Scientist: The target is ribosome maturation factor RimM from Bacteroidota: MNKADCFHLGYIAKLHGFKGGVSLFLDVTNPEDYRGLDAIFIDINNHLTPFFIDSMRLNARGFAILKLEGVDDENTAKKILRKDVYLPAEILPELDGIQFYDHEVVGFKVIDERFGEVGEMQQVIDLKVNPLLQIDKDGIEILVPLIEGVIKKVDRDKKELHILAPEGLIELYLG

The starting minibinder has 76 residues: QSEEEKKEKEMIKELKELQNEVQEINAKVERLSDSKKKEKRELLKEVRSILKEMIRTDRAFNGGRSSKGSAKPTNV

This is the structural model for those sequences.
């Protein structure tokens, strides 16, 4: 399984009990969307290893208590502690309008309504406040703050992100 | 634990202050007439510098870890 085809679901936060149970922190907006999972992928030494879920109990704080097939004692559970957990991107609920997942727009063409074509979307930088768009144009790094009103359209068919950056900011980078 | 939460809270406070400064500068740029191109450009250089500082602040807290593909909608 290639990480490029997956999204980060969360990580194994703690051990639960002494018979191999683990607590998974679900780093997602709606943990309830994941209540029926049959399997997860755990990143072990840069390889996504599948683990089948024998049982799952979701709590109100976004943690899932998991019993994983083949993880039956504390020593085995310790080997996956703090490891990152992934799922195939195809299972994510589709978003509409101007909402998007940050991984979804990587590689999109960025078009500003004032400036025109800006460059290629490299990364959404999550700063715990408003995020930044990191855009590349021929090796030039362009940073655009995602303040209110910047995202105008997400065209998933054309793979285009239409924006309205603060006036003059893109010209500062690109002239 | 509690120390980690305290450090994160202070980092977020610093980022919010930088974000507010960016918004104030952008408002100043929008109010300036088009004939004030040099003044606008200097203000926008300040915005660019602040955005880089925000990234440095976040990376210093996270030990340089890059963000991963997230299952959370981006706040727009």
């Amino acid at each position: 399984m290639n990480k490029a085809d997956c999204f980060h679901l969360g990580y194994i936060a703690k051990l639960h009990g002494f018979k191999g149970g683990v607590s998974l922190f679900l780093d997602v907006t709606n943990p309830e969307d994941y209540r029926g999972l049959d399997a997860i992928f755990i990143d072990i030494n840069n390889h996504l290893t599948p683990f089948f879920i024998d049982s799952m109990r979701l709590n109100a704080r976004g943690f899932a208590i998991l019993k994983l097939e083949g993880v039956d004692d504390e020593n085995t559970a310790k080997k996956i502690l703090r490891k990152d957990v992934y799922l195939p991107a195809e299972i994510l609920p589709e978003l509409d309008g101007i909402q998007f997942y940050d991984h979804e727009v990587v590689g999109f063409k960025v078009i500003d309504e004032r400036f025109g074509e800006v460059g290629e979307m490299q990364q959404v930088i999550d700063l715990k406040v408003n995020p930044l768009l990191q855009i590349d144009k021929d090796g030039i790094e362009i940073l655009v703050p995602l303040i209110e009103g910047v995202i105008k359209k997400v065209d998933r068919d054309k793979k285009e992100l239409h924006i309205l950056a603060p006036e003059g900011l893109i010209e500062l980078y690109l002239g | 634990q509690s120390e980690e939460e305290k450090k994160e809270k202070e980092m977020i406070k610093e980022l919010k202050e930088l974000q507010n400064e960016v918004q104030e500068i952008n408002a100043k740029v929008e109010r300036l007439s088009d004939s004030k191109k040099k003044e606008k450009r200097e203000l926008l250089k300040e915005v660019r510098s602040i955005l880089k500082e925000m990234i440095r602040t976040d990376r210093a807290f996270n030990g340089g870890r890059s963000s991963k593909g997230s299952a959370k909608p981006t706040n727009v």

Where do they meet?

Colleague: Two binder helices cover a largely hydrophobic target surface that includes Leu127, Leu132, Leu143, Pro145 and Leu169. The binder's tail, a long loop, runs past target Phe7, Asp27 and Phe100. All structures and binding effects here are computed predictions, not experimental findings. Each mutant is built on and compared with the baseline, the best design so far.

Scientist: Which direction does binding move with the binder replacements Gln19Met and Ala71Arg?

Colleague: Sharply downward, by prediction. Gln19, in the first helix, touches target Val129 and hydrogen-bonds to Asn130, while Ala71 in the tail rests against target Phe7 and Val28. The mutant cannot be placed reliably, and neither replacement can be blamed alone.

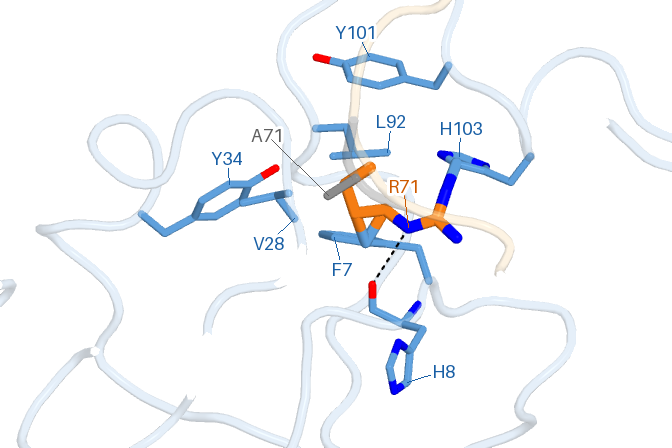
Ala71Arg near target Phe7, Val28 and Tyr34, with the old side chain gray, the new one orange and target residues blue. Here and below, any dashes link polar atoms that lie close in one sampled model; only those that persist from model to model count as bonds in the text.

Scientist: Would Thr74Leu outcompete the baseline for the target?

Colleague: Plausibly not; they are predicted to be evenly matched, so threonine stays. Leucine gives up this tail residue's side-chain hydrogen bonds to the backbone of target Phe100 and Asp102. It keeps the backbone pairing with Phe100 and trades contact with target Pro131 for Asp102 and Val124, which may compensate.

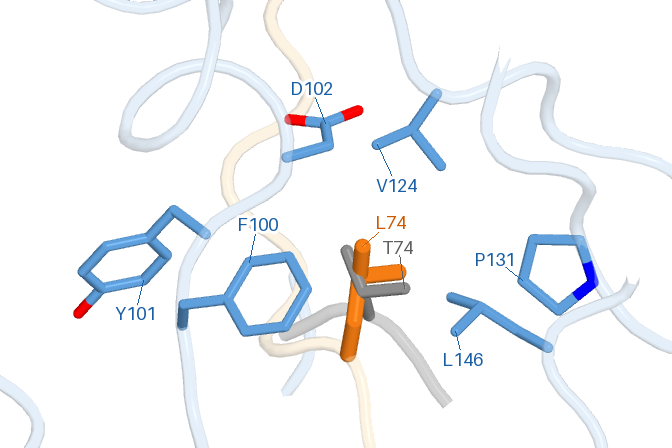
Thr74Leu beside target Phe100, Asp102 and Val124.

Scientist: Can Leu44Lys out-bind the baseline?

Colleague: No, it is predicted to fall short. Leu44, in the second helix, lies against target Gly168 and Leu169. Lysine instead reaches target Leu172 and hydrogen-bonds to the backbone of Glu167. A charged side chain is probably a poor substitute for the original nonpolar packing.

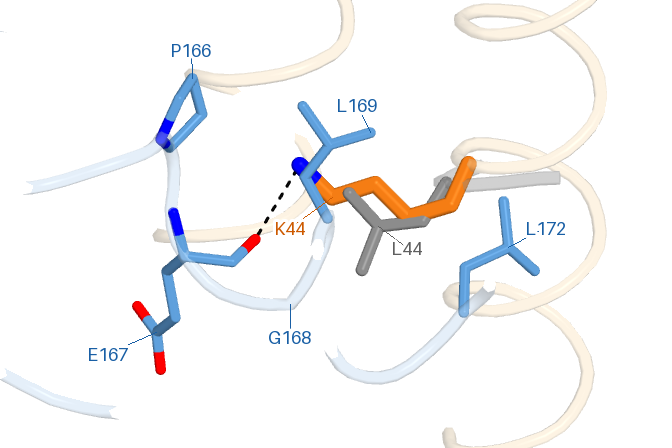
Leu44Lys among target Glu167, Gly168, Leu169 and Leu172.

Scientist: Does Gln19Met with Leu51Met compromise recognition of the target?

Colleague: Yes, predicted recognition suffers badly. Leu51, in the second helix, sits on target Leu132, Leu143 and Pro145, and Gln19 supplies the hydrogen bond to target Asn130. No dependable bound arrangement emerges for the pair, so there are no new contacts to explain the loss.

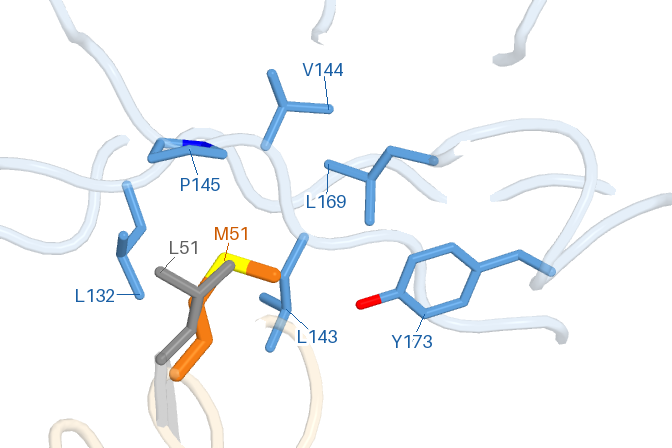
Leu51Met facing target Leu132, Leu143 and Pro145.

Scientist: Does Leu15Val hurt binding?

Colleague: Yes, it hurts predicted binding severely. Leu15, in the first helix, contacts target Leu127 and Val129, whereas the mutant's position on the target is uncertain. Valine is shorter and less suited to a helix, so lost reach or a less stable helix could be responsible.

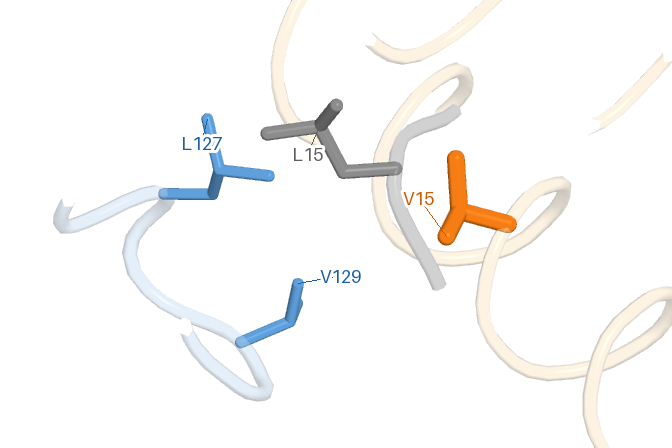
Leu15Val laid onto the baseline's pose, beside target Leu127 and Val129.

Scientist: Pick the word for binding with Ser67Asn and Ser70Tyr: stronger or weaker?

Colleague: Weaker, as modelled. Both tail serines only graze the target. Asn67 finds no steady partner, and Tyr70 merely brushes target residues such as His8 and Asp126. Nearby, binder Ala71 leaves target Val28 and binder Thr74 loses two hydrogen bonds. The pair may unsettle the tail while adding little.

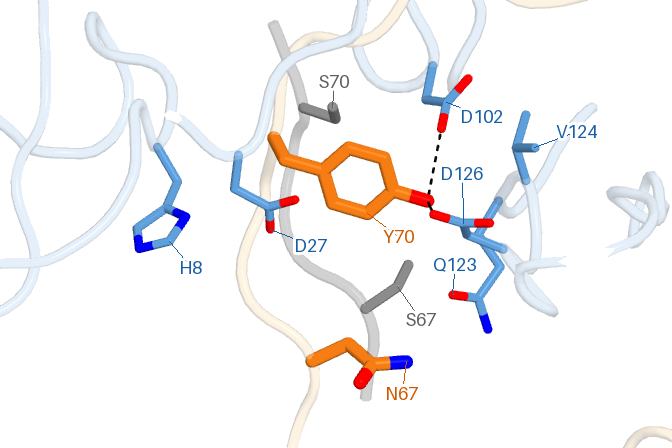
Ser70Tyr and Ser67Asn near target His8, Asp102, Gln123 and Asp126.

Scientist: Which way does binding move with Pro73Ile?

Colleague: Upward in the prediction, and this mutant becomes the baseline. Proline touches target Leu95. Isoleucine keeps that contact, adds target Thr29 and Tyr101, and makes a backbone hydrogen bond to Thr29. Unlike proline, it has a backbone NH and no ring restricting its shape, which may let the tail settle better. Some tail contacts disappear, but binder Lys72 gains a backbone pairing with target Asp102.

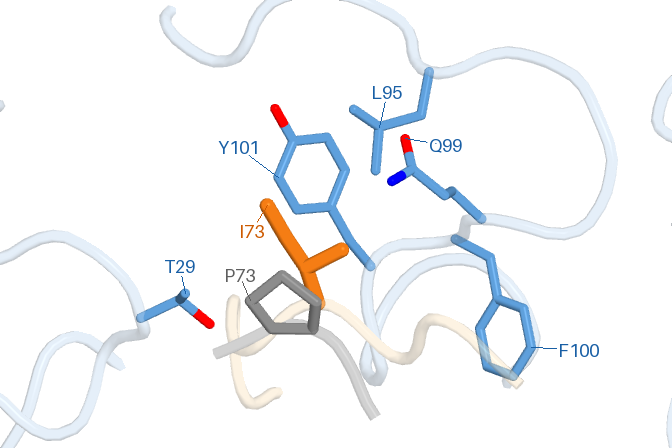
Pro73Ile among target Thr29, Leu95 and Tyr101.

Scientist: Would Lys72Tyr outcompete this baseline?

Colleague: No, it is expected to lose by a wide margin. Lys72 forms salt bridges with target Asp27 and Asp126, which neutral tyrosine cannot do. The binder shifts, Tyr72 meets target Phe100 and Leu146 instead, and binder Ile73 loses target Thr29. The positive charge seems to hold the tail in register.

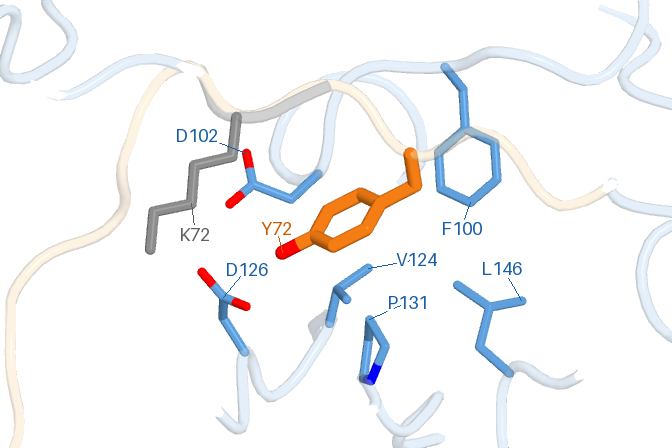
Lys72Tyr with the old binder laid onto the new pose, near target Phe100, Asp126 and Leu146.

Scientist: Can a mutant with Lys68Asn and Ser70Arg out-bind the baseline?

Colleague: No, its computed binding is weaker. Tail position 68 touches target Gln123 either way. Arg70 abandons serine's backbone pairing with target His103 and forms salt bridges with Asp27 and Asp126, while binder Lys72 loses its bridge to Asp126. The arginine may compete for partners already in use, though its effect isn't isolated.

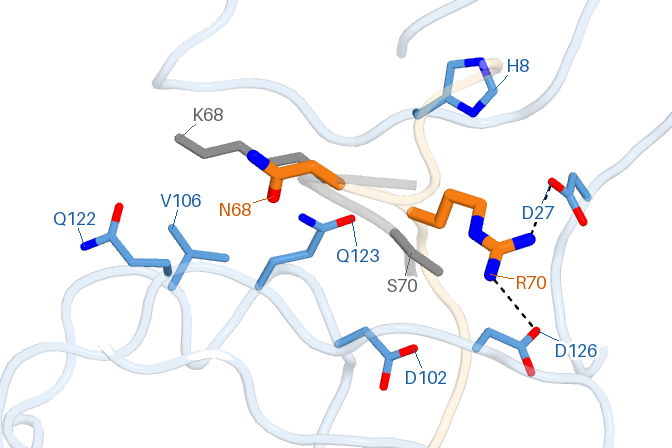
Ser70Arg and Lys68Asn near target Asp27, Gln123 and Asp126.

Scientist: Does Ala71Gln compromise recognition?

Colleague: No, predicted recognition is about the same, and alanine stays. In this baseline it touches only target Phe7. Glutamine also reaches target Val28, Leu92 and Tyr101 and hydrogen-bonds to Tyr34, but binder Gly69 loses its backbone pairing with target His8. The gains and the loss may cancel.

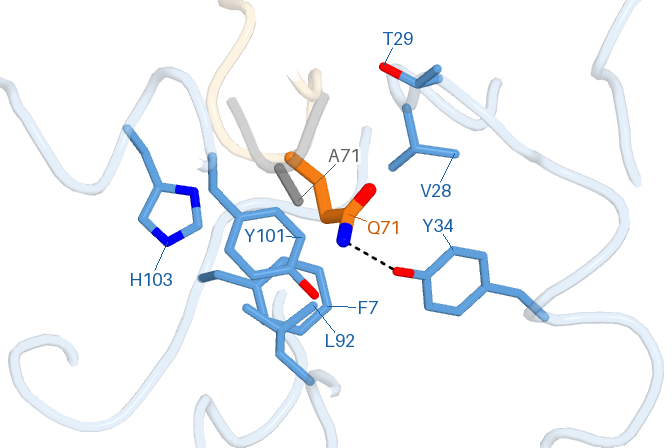
Ala71Gln among target Phe7, Val28, Tyr34, Leu92 and Tyr101.

Scientist: Does Leu51Met on its own hurt binding?

Colleague: No, it is predicted to help, and it joins Pro73Ile in the baseline. Methionine keeps leucine's contacts with target Leu132, Leu143 and Pro145 and extends to Val144 and Leu169. Its longer, flexible chain probably fits this hydrophobic patch more fully. The earlier pair containing it was thus a poor guide to its effect here.

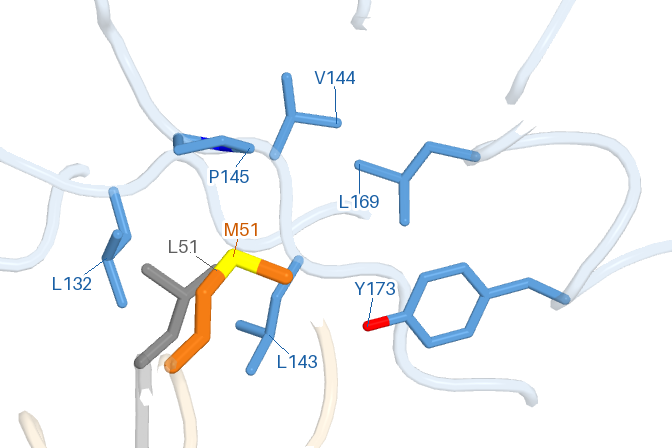
Leu51Met with target Leu132, Leu143, Val144, Pro145 and Leu169.

Scientist: Stronger or weaker, with Gln19Met and Thr57Ile?

Colleague: Stronger, by prediction, so both are carried forward. Met19 gives up the hydrogen bond to target Asn130 but still touches it, and exchanges target Val129 for Pro145. Position 57, in the second helix, has no lasting target contact before or after. Nonpolar packing at 19 may help, but the credit can't be divided. Met19 and Met51 fared badly together without Ile73 and Ile57, so the surrounding sequence appears to matter in a way these contacts don't explain.

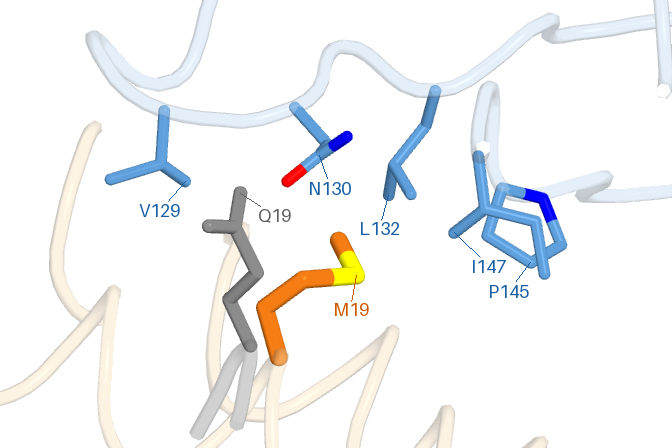
Gln19Met near target Val129, Asn130 and Pro145.

Scientist: Where does Lys52Glu take binding?

Colleague: Nowhere; predicted binding stays flat, and lysine remains. Either side chain at this second-helix position only skims target Leu143, so it is probably too peripheral for a charge reversal to matter.

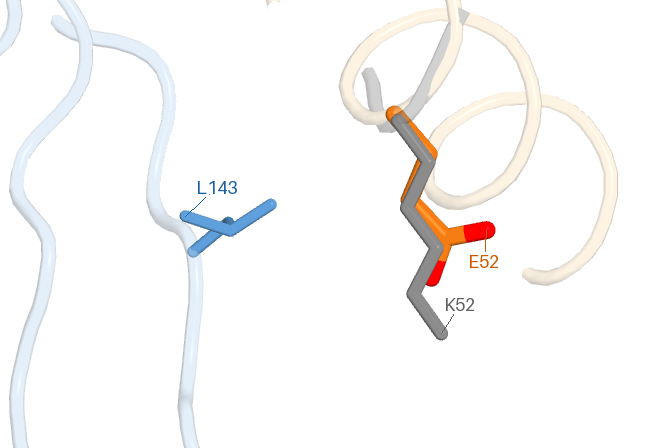
Lys52Glu beside target Leu143.

Scientist: Would Asn26Ile with Ala71Met outcompete the baseline?

Colleague: Plausibly not; the predictions put them level, and neither replacement is kept. Position 26, in the first helix, touches target Pro166 in both. Met71 leaves target Phe7 for Asp102, Val124 and Asp126, making backbone hydrogen bonds to Asp102, while binder Leu15 loses target Leu127. This looks like an exchange of comparable contacts.

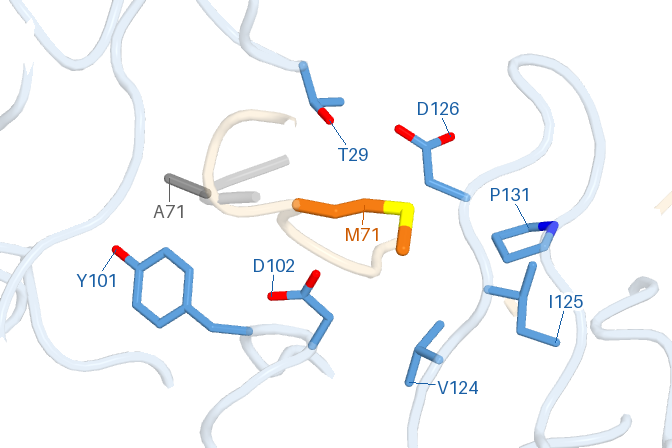
Ala71Met near target Asp102, Val124 and Asp126.

Scientist: Can Asp58Thr with Ser70Gln out-bind the baseline?

Colleague: No, a tie is predicted, so the baseline stands. In the second helix, Thr58 retains contact with target Leu127 but loses aspartate's salt bridge to Lys128. Gln70 lies against target Phe7, His8 and His103 and hydrogen-bonds to both histidines, while binder Gly69 loses its pairing with His8. Those changes may balance, or each may matter little.

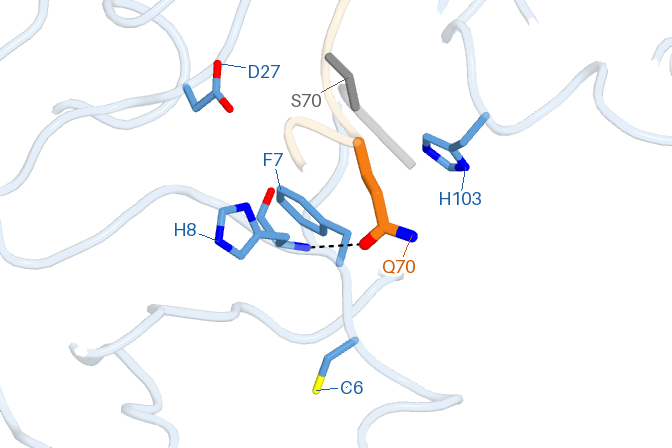
Ser70Gln beside target Phe7, His8 and His103.

Scientist: Do Ile55Met and Asp58Asn compromise recognition?

Colleague: No, modelled recognition is essentially unaffected, and neither is adopted. Met55, in the second helix, covers the same target residues as isoleucine: Ile125, Leu132 and Leu143. Asn58 stays against target Leu127 without the Lys128 salt bridge, again suggesting that this bridge is dispensable.

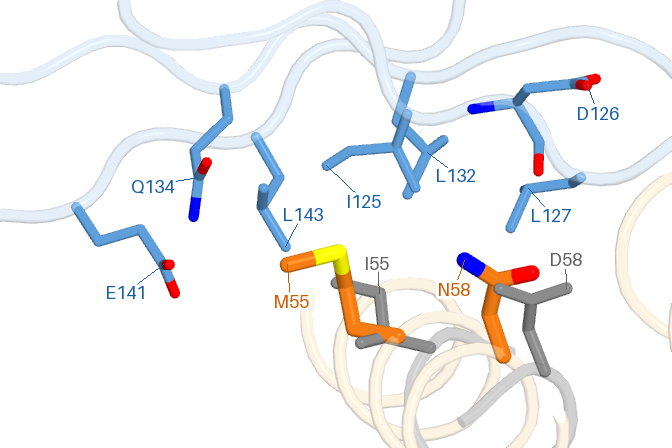
Ile55Met and Asp58Asn near target Ile125, Leu127, Leu132 and Leu143.

Scientist: Which design comes out best overall?

Colleague: The one carrying Gln19Met, Leu51Met, Thr57Ile and Pro73Ile, which is predicted to bind far better than the start: QSEEEKKEKEMIKELKELMNEVQEINAKVERLSDSKKKEKRELLKEVRSIMKEMIRIDRAFNGGRSSKGSAKITNV

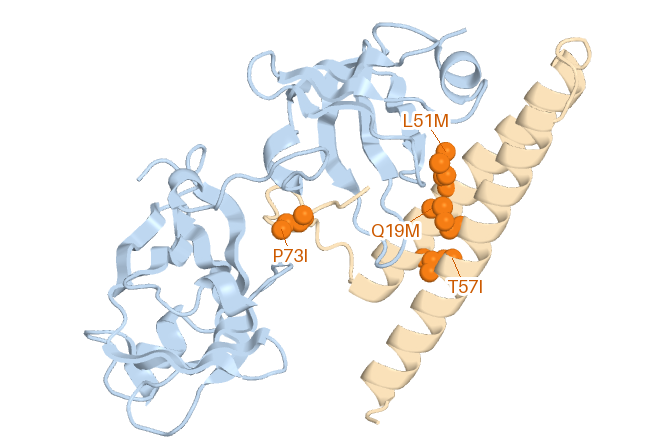
The final complex, with the target pale blue, the binder pale orange and side chains that differ from the start as orange spheres.

Scientist: So what does this target want from a binder?

Colleague: On the helices, the predictions favor nonpolar side chains with enough reach: leucine at 15 against target Leu127 and Val129, leucine at 44 against Gly168 and Leu169, and methionine at 51 on the Leu132, Leu143 and Pro145 patch. Isoleucine or methionine appears to serve at 55. Methionine at 19 is favored only as tested alongside Ile57, with Met51 and Ile73 already present.

In the tail, they favor lysine at 72 between target Asp27 and Asp126, isoleucine at 73 against Thr29, Leu95 and Tyr101, and a backbone able to pair with target Phe100, Asp102 and His103. Binder positions 52, 58 and 74 look more tolerant, and extra contacts at 71 bring no evident gain.

They argue against shortening binder Leu15 to valine, putting lysine at 44 or trading Lys72 for tyrosine. Tyrosine or arginine at 70 and arginine at 71 also deserve caution, though each appears only in a double mutant.